Mutating a Minibinder Against TsaE

A phenylalanine sits on a helix beside the first strand of the tRNA threonylcarbamoyladenosine biosynthesis protein TsaE from Orientia tsutsugamushi. The surface around it is the site for a minibinder of 63 residues. All structures and binding outcomes here are computed, and none has been checked by experiment.

Target sequence: MVEIKLGNRSATKAFAQHLAVNLKPGSIVTFSGDLGAGKTFICREIIRTICGMNTIVSSPTFNVLQKYQADNFAIYHFDLYRLRDSSEIYELGIEDAWQQNICLIEWPELIEAIIPRPYISIRITMNANLERIISVVNLL

Starting binder: MRERVEISKRRLPDGTLNVFLRVDDLGFEITFRNVTRRELERHMRQLAIVYREYIERIEAAVR

Folding the sequences together gives this model.
Amino acid sequence: MVEIKLGNRSATKAFAQHLAVNLKPGSIVTFSGDLGAGKTFICREIIRTICGMNTIVSSPTFNVLQKYQADNFAIYHFDLYRLRDSSEIYELGIEDAWQQNICLIEWPELIEAIIPRPYISIRITMNANLERIISVVNLL
Amino acid sequence: MRERVEISKRRLPDGTLNVFLRVDDLGFEITFRNVTRRELERHMRQLAIVYREYIERIEAAVR
């Protein structure tokens, strides 16, 4: 068993920054775990690291998708919590997104079978002390 | 000399390892519990996508 423990918000921000510098066009990262565990916070910090620290990042929970422009590619930030059927993601243009862009996908469970390999799977939970427990898997 | 990085390992009676890394400056810990050598290497490859520098230190310490 392997476990990463992030003891505070600064550690969680640093995790996101370390992950962000390893992402490139075509990278796909999924974020699973409990509501409120920090998925959106990490996605926001990744976007700010890549697109600029002054980037205004809103939650995509109600819009399903938000796009952010970097130099030669975009970051697609998905929140699939409200998705009812996996076919709906094709209407959002996800196939175009994952070819030459970075995709950050919160609540990926409904579509995990169709995400092209390789991708990075991140699971986040929070313990009683408000520490985040992180699992990172590179699915080849 | 490593700055504020603590690494420890302990061999368990069943032949598996516990390995611990703590980085005080960044406020994070990595814990491997009851891992075989093969499992440890697999986990280290996966975590290196985020923590390459620190994983290299663990690898050296458990060699």
């Amino acid at each position: 068993m392997v476990e990463i423990k992030l003891g505070n918000r600064s550690a969680t921000k640093a995790f996101a920054q370390h992950l962000a510098v390893n992402l490139k066009p075509g990278s796909i990262v999924t974020f699973s775990g409990d509501l409120g565990a920090g998925k959106t916070f990490i996605c926001r910090e990744i976007i700010r690291t890549i697109c600029g620290m002054n980037t205004i990042v809103s939650s995509p929970t109600f819009n399903v998708l938000q796009k952010y422009q970097a130099d030669n590619f975009a970051i697609y930030h998905f929140d699939l919590y409200r998705l009812r059927d996996s076919s709906e993601i094709y209407e959002l243009g996800i196939e175009d997104a994952w070819q030459q862009n970075i995709c950050l996908i919160e609540w990926p469970e409904l579509i995990e079978a169709i995400i092209p390999r390789p991708y990075i799977s991140i699971r986040i939970t929070m313990n009683a002390n408000l520490e985040r427990i992180i699992s990172v898997v590179n699915l080849l | 000399m490593r700055e504020r990085v603590e690494i420890s390992k302990r061999r368990l009676p069943d032949g598996t390892l516990n390995v611990f890394l703590r980085v005080d400056d960044l406020g994070f810990e990595i814990t491997f519990r009851n891992v075989t050598r093969r499992e440890l290497e697999r986990h280290m490859r996966q975590l290196a996508i985020v923590y390459r520098e620190y994983i290299e230190r663990i690898e050296a310490a458990v060699r």

In the starting model, the binder's third strand pairs with the target's first, while its first helix lies near target Phe15 and His18. All mutations are in the binder. Each candidate is made from, and compared with, the best design so far, called the parent.

Problem: Binder Val50 touches target Phe15, His18, Leu19 and Val136, and binder Tyr51 touches target Ile4, Phe15 and His18. What does p.Val50Ser/p.Tyr51Arg do?

Solution: The candidate is predicted to bind far more weakly, and cannot be placed reliably. Polar side chains probably suit this largely nonpolar patch poorly, though the two effects cannot be separated.

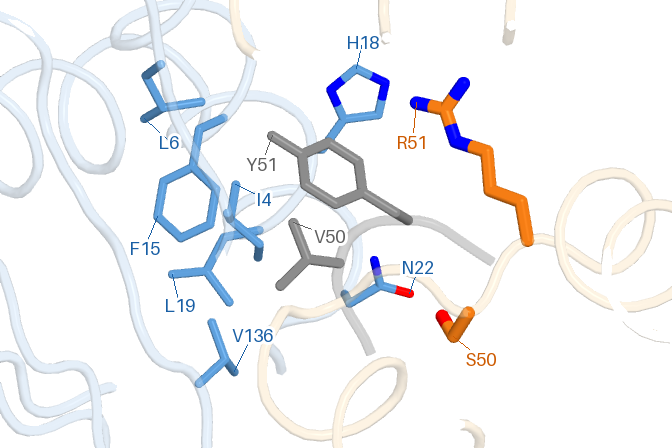
The p.Val50Ser/p.Tyr51Arg candidate is overlaid on the parent's pose, with old side chains gray, new ones orange and target residues, including Ile4, Phe15 and His18, blue. Here and below, any dashes link polar atoms that lie close in one sampled model; a bond that most other predictions lack is treated as absent in the text.

Problem: Phe28, on the binder's third strand, rests against target Leu6. How does p.Phe28Arg fare?

Solution: It is far inferior by the score. No dependable complex emerges, plausibly because a charge beside leucine loses water without gaining a partner.

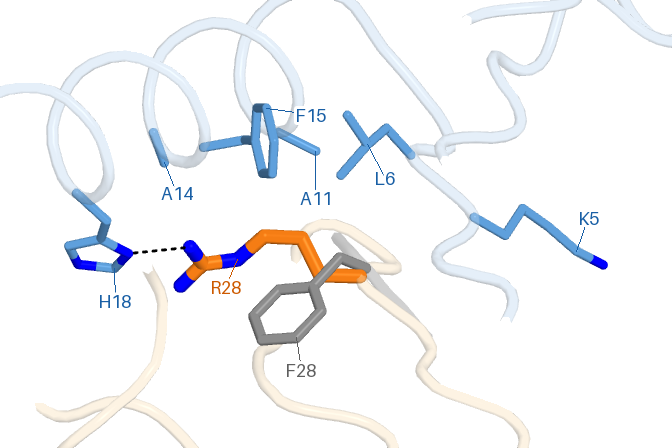
Mutation p.Phe28Arg appears with target Leu6, Ala11 and Phe15.

Problem: On the same strand, binder Thr31 shares a backbone hydrogen bond with target Glu3. What follows from p.Thr31Phe?

Solution: Predicted binding is about the same, and the parent stays. Phenylalanine keeps the bond, which needs no side-chain atoms.

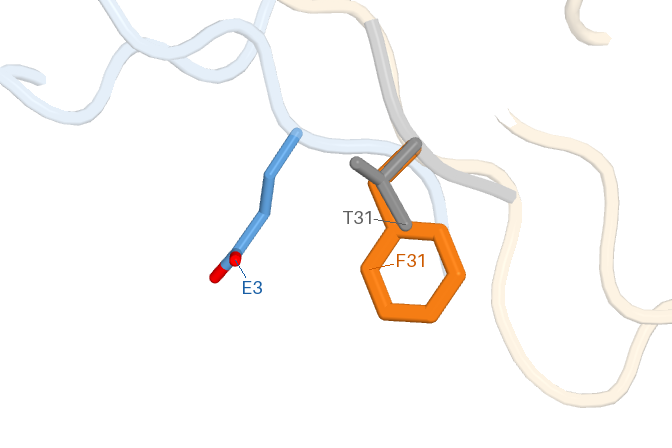
Mutation p.Thr31Phe is shown beside target Glu3.

Problem: Binder Ile30, also on this strand, only grazes target Val2, Glu3 and Ile4. What happens with p.Ile30Asn?

Solution: This mutation is predicted to weaken binding greatly, leaving the binder's placement uncertain. Such light contacts do not explain the loss; isoleucine may help hold the binder's own fold.

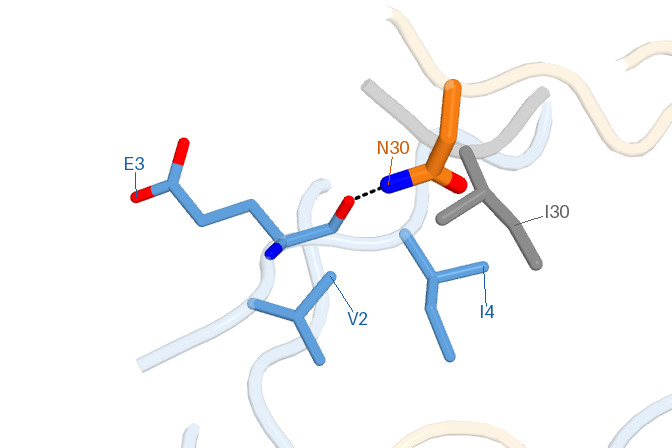
Target Val2, Glu3 and Ile4 accompany p.Ile30Asn.

Problem: Binder Phe28 meets target Leu6, while Arg52, in the binder's second helix, has no lasting target contact. How does p.Phe28Ile/p.Arg52Ala compare?

Solution: It is predicted to bind more weakly. Ile28 still meets target Leu6 and Ala52 stays out of contact, so the contacts reveal neither the cause nor the mutation responsible.

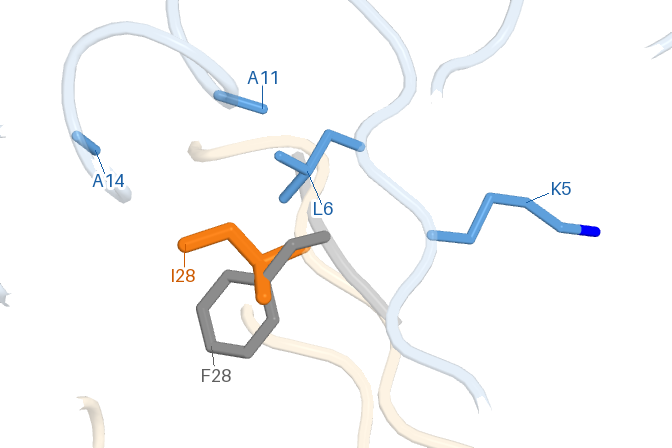
Mutation p.Phe28Ile is drawn with target Lys5, Leu6, Ala11 and Ala14.

Problem: Leu12, on the binder's first strand, makes no persistent contact with the target. What does p.Leu12Asn change?

Solution: The candidate is about level by the score and is not kept. Asparagine likewise stays off the interface, which probably explains the tie.

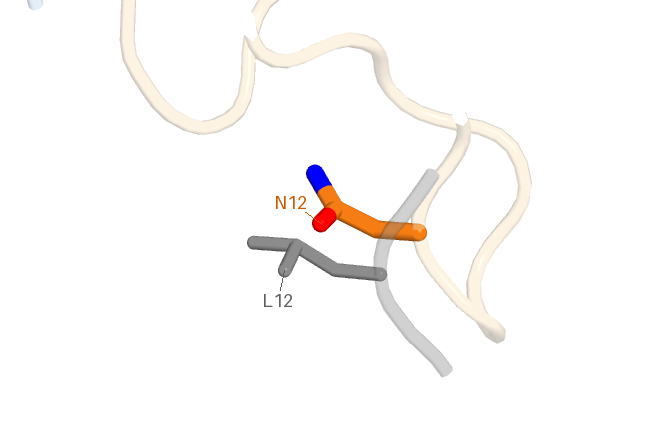
Mutation p.Leu12Asn has no target residue near enough to draw.

Problem: Val50, on the binder's first helix, nestles among target Phe15, His18, Leu19 and Val136. What of p.Val50His?

Solution: Binding is predicted to weaken sharply, with no trustworthy arrangement of the two chains. The polar ring is probably a poor fit for the space valine fills.

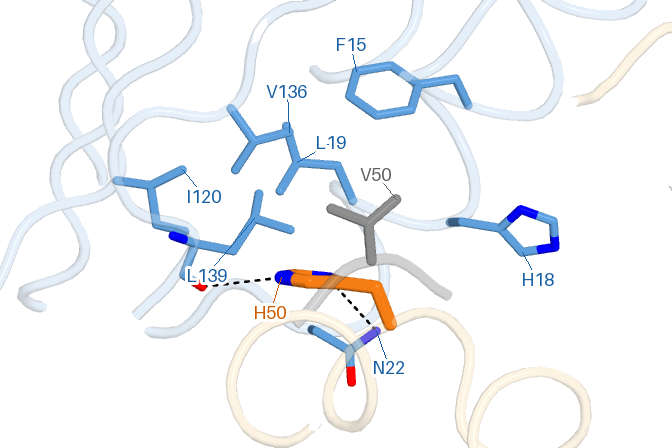
Mutation p.Val50His appears among target Phe15, His18, Leu19 and Val136.

Problem: With the same valine in the same cluster, how does p.Val50Ala fare?

Solution: It is inferior by the score. Ala50 retains only target Phe15, suggesting that a methyl group has suitable chemistry but too little reach.

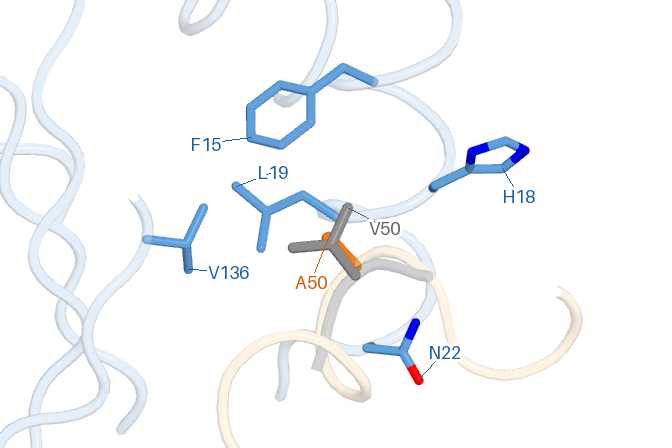
Target Phe15, His18 and Leu19 are shown with p.Val50Ala.

Problem: Tyr51, in the loop after the binder's first helix, lies against target Ile4, Phe15 and His18. What does p.Tyr51Thr do?

Solution: The candidate is predicted to bind much more weakly. Thr51 has no stable hold on the target. Binder Leu26, Phe28 and Ile30 gain contacts with target Ala14, Phe15 and Ile4, respectively, but binder Gly27 loses its backbone bond to target Gly7, and binder Arg33 and Val50 stop packing against target Met1 and His18. The tyrosine ring seems to anchor the original arrangement.

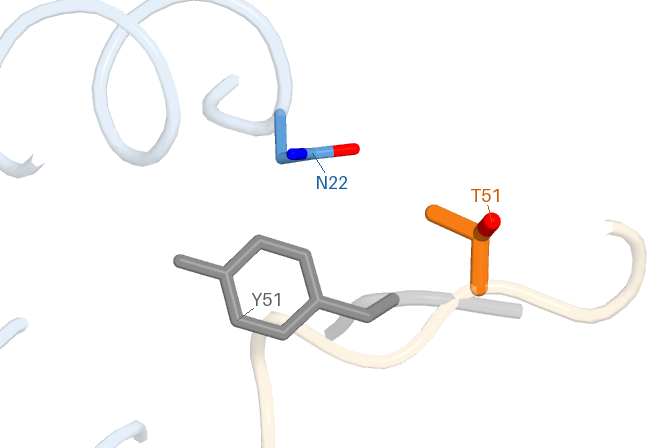
Mutation p.Tyr51Thr is shown with target Asn22, the parent overlaid on the new pose.

Problem: Suppose that tyrosine, with the same target neighbours, undergoes p.Tyr51Asn. What then?

Solution: By the score, the result is far inferior, and its docking is uncertain. Like threonine, asparagine presumably cannot replace a broad aromatic face.

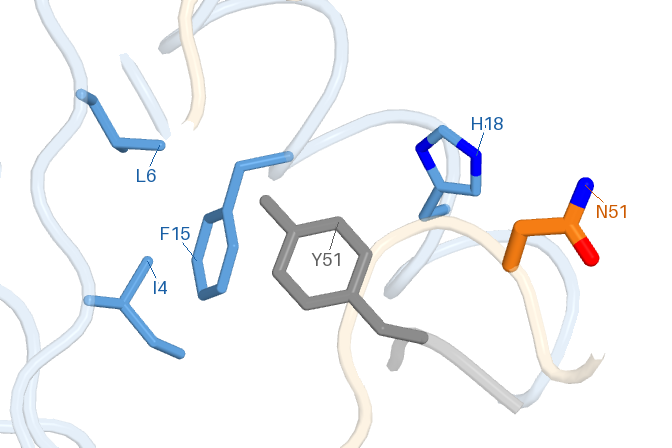
The p.Tyr51Asn candidate is overlaid on the parent's pose near target Ile4, Phe15 and His18.

Problem: Arg33, on the binder's third strand, meets target Met1 through packing and a backbone hydrogen bond. How does p.Arg33Phe compare?

Solution: Predicted binding hardly moves, so the parent stands. Phe33 keeps both interactions and also touches target Glu3, apparently to little effect.

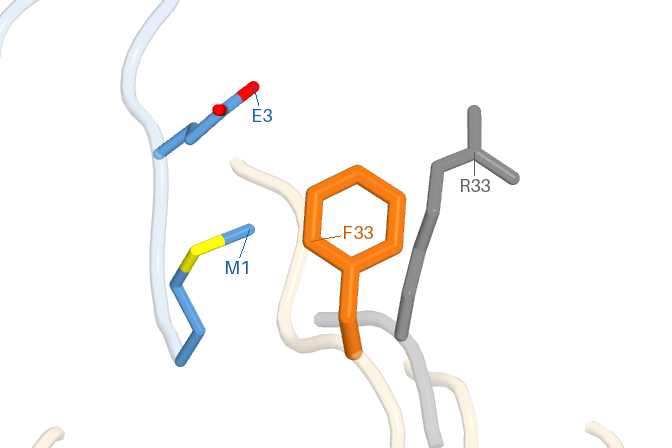
Mutation p.Arg33Phe is drawn with target Met1 and Glu3.

Problem: What if the same arginine beside target Met1 is changed by p.Arg33Lys?

Solution: The score is essentially unchanged, and the candidate is set aside. Lysine preserves both interactions, and binder Gln46 now touches target Asn138. The backbone may matter more than the side chain at position 33.

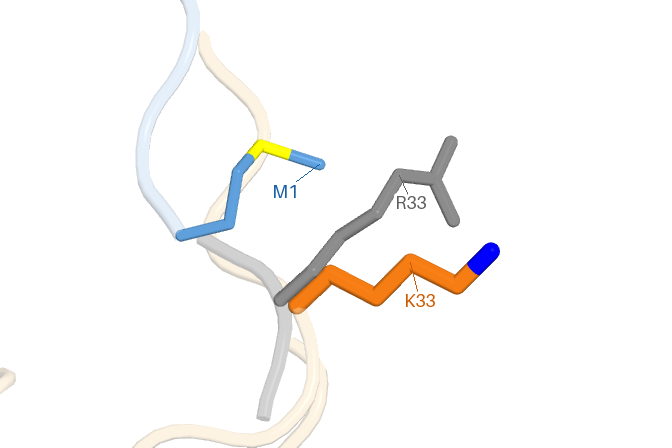
Mutation p.Arg33Lys appears beside target Met1.

Problem: Binder Phe28 still leans on target Leu6. What comes of p.Phe28Asp?

Solution: It is predicted to weaken binding severely, and no convincing complex forms. Since both charges fare badly here, the position probably needs a nonpolar side chain.

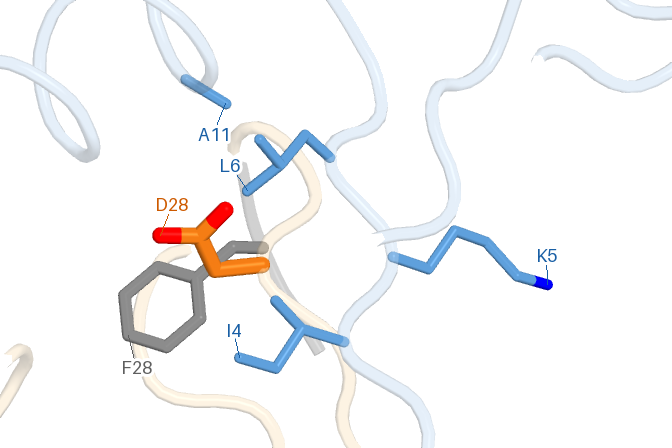
The p.Phe28Asp candidate is overlaid on the parent's pose near target Ile4, Lys5, Leu6 and Ala11.

Problem: Binder Phe28 and Arg33 contact target Leu6 and Met1, respectively. What does p.Phe28Leu/p.Arg33Thr do?

Solution: This candidate is predicted to bind more tightly and becomes the parent. Leu28 only brushes target Ile4, Lys5 and Leu6, and Thr33 keeps just the backbone bond. Binder Ile49 gains packing against target Asn22, while binder Leu47 and Val50 lose target Val136 and Leu19, respectively. These contacts do not readily explain the gain. Threonine's preference for strands or leucine's shape may help, but neither mutation is tested alone.

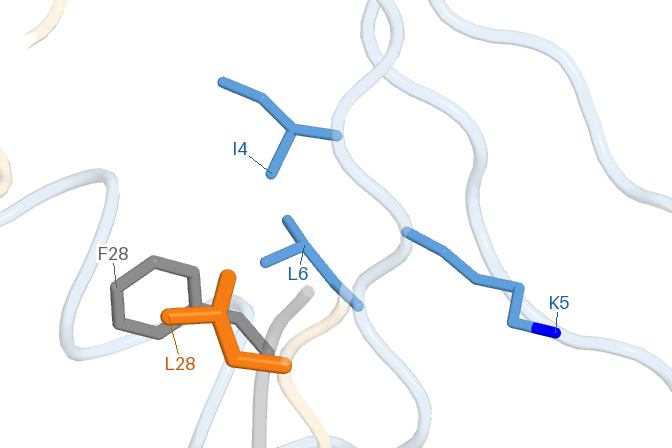
Mutation p.Phe28Leu is shown with target Ile4, Lys5 and Leu6.

Problem: His43, on the binder's first helix, touches target Val2. How does p.His43Tyr fare?

Solution: It is superior by the score and is carried forward. Tyr43 reaches target Met1 as well as Val2, and binder Gln46 gains a hydrogen bond to target Asn138. The larger ring likely covers these nonpolar residues at the chain's start more fully.

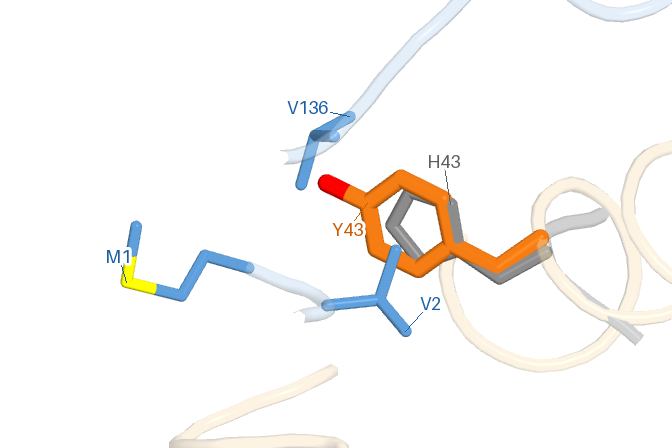
Target Met1, Val2 and Val136 accompany p.His43Tyr.

Problem: Leu26, in a binder loop, makes only glancing contact with target Asn8 and Ala11. What follows from p.Leu26Glu?

Solution: The mutation is predicted to strengthen binding and joins the parent. Glu26 skims the same residues, so the contacts offer no explanation. Glutamate may simply suit a loop that faces water.

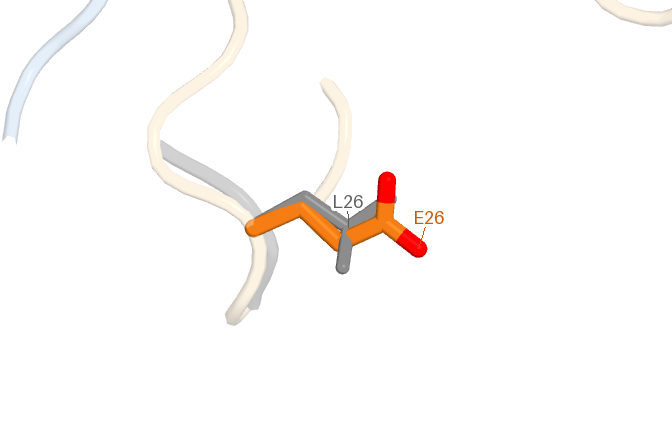
Mutation p.Leu26Glu appears with no target residue close enough to draw.

Problem: Glu29, on the binder's third strand, engages target Lys5 through packing, a salt bridge and a backbone hydrogen bond. What of p.Glu29Ala?

Solution: The candidate is predicted to bind more weakly. Only the backbone bond survives there, although binder Val50 regains target Leu19. Losing the charge pair and its packing is the likely cost.

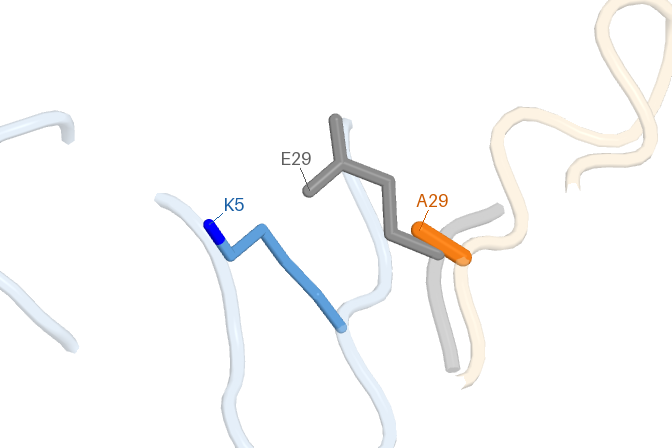
Mutation p.Glu29Ala is drawn beside target Lys5.

Problem: Binder Phe32, on the third strand, touches target Val2. Binder Ile49, on the first helix, hydrogen-bonds through its backbone to target Asn22 and lies against target Asn22, Leu139 and Leu140. How does p.Phe32Ser/p.Ile49Val compare?

Solution: It is far inferior by the score. Ser32 scarcely reaches target Met1 and Val2, while Val49 keeps the bond but moves its packing to target Ile120 and Asn138. Binder Gln46 trades target Asn138 and Leu140 for Val137, binder Glu26 gains a hydrogen bond to target His18, and binder Leu47 meets target Val2. Lost nonpolar bulk may be the cause, but neither mutation can be singled out.

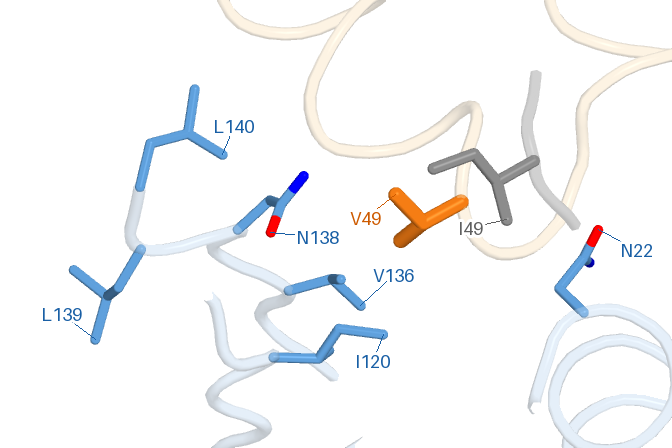
Mutation p.Ile49Val appears with target Asn22, Ile120, Asn138, Leu139 and Leu140.

Problem: In the current parent, binder Val50 contacts target Phe15 and His18. What does p.Val50Ala do in this setting?

Solution: It is predicted to bind far more weakly. Ala50 holds only target Phe15, and binder Gln46 loses its bond to target Asn138. Binder Ile30 and Ile49 pick up target Ile4 and Leu19, respectively, which apparently cannot make up for the underfilled site.

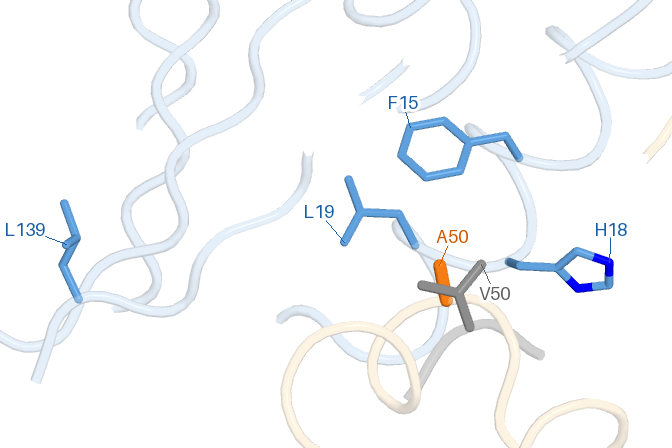
Mutation p.Val50Ala is shown with target Phe15, His18, Leu19 and Leu139.

The best design overall carries p.Leu26Glu/p.Phe28Leu/p.Arg33Thr/p.His43Tyr. Its interface is modelled with confidence, and it is predicted to bind far more tightly than the starting binder.

Final sequence: MRERVEISKRRLPDGTLNVFLRVDDEGLEITFTNVTRRELERYMRQLAIVYREYIERIEAAVR

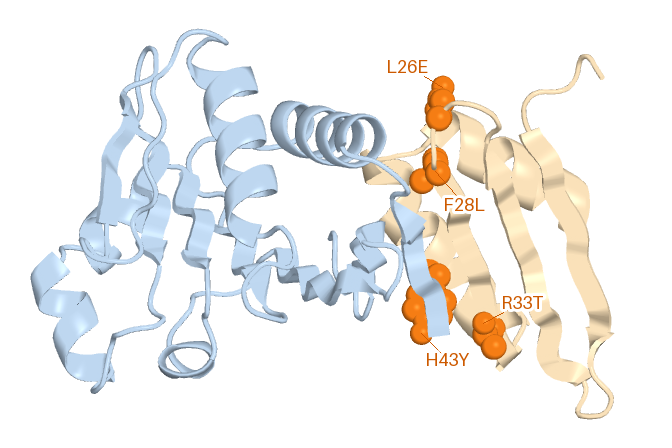
The whole final complex shows the target in pale blue and the binder in pale orange, with side chains that differ from the start as orange spheres.

What, then, does this target want? The predictions favor a paired strand, with binder positions 27, 29, 31 and 33 making backbone bonds to target Gly7, Lys5, Glu3 and Met1. Side chains can vary at binder positions 31 and 33, while glutamate at 29 complements the target's lysine. Around target Phe15 and His18, they favor a compact, branched, nonpolar residue at binder position 50 and an aromatic ring at 51, as valine and tyrosine provide.

They also favor tyrosine at binder position 43, over target Met1 and Val2, and glutamate at 26 for less evident reasons. Binder Leu28 and Thr33 are supported only as a pair, as is keeping Phe32 and Ile49. The changes to avoid, by these predictions, are a charge at 28, alanine at 29, asparagine in place of the nonpolar Ile30, an undersized or bulky polar residue at 50, and small polar replacements for Tyr51.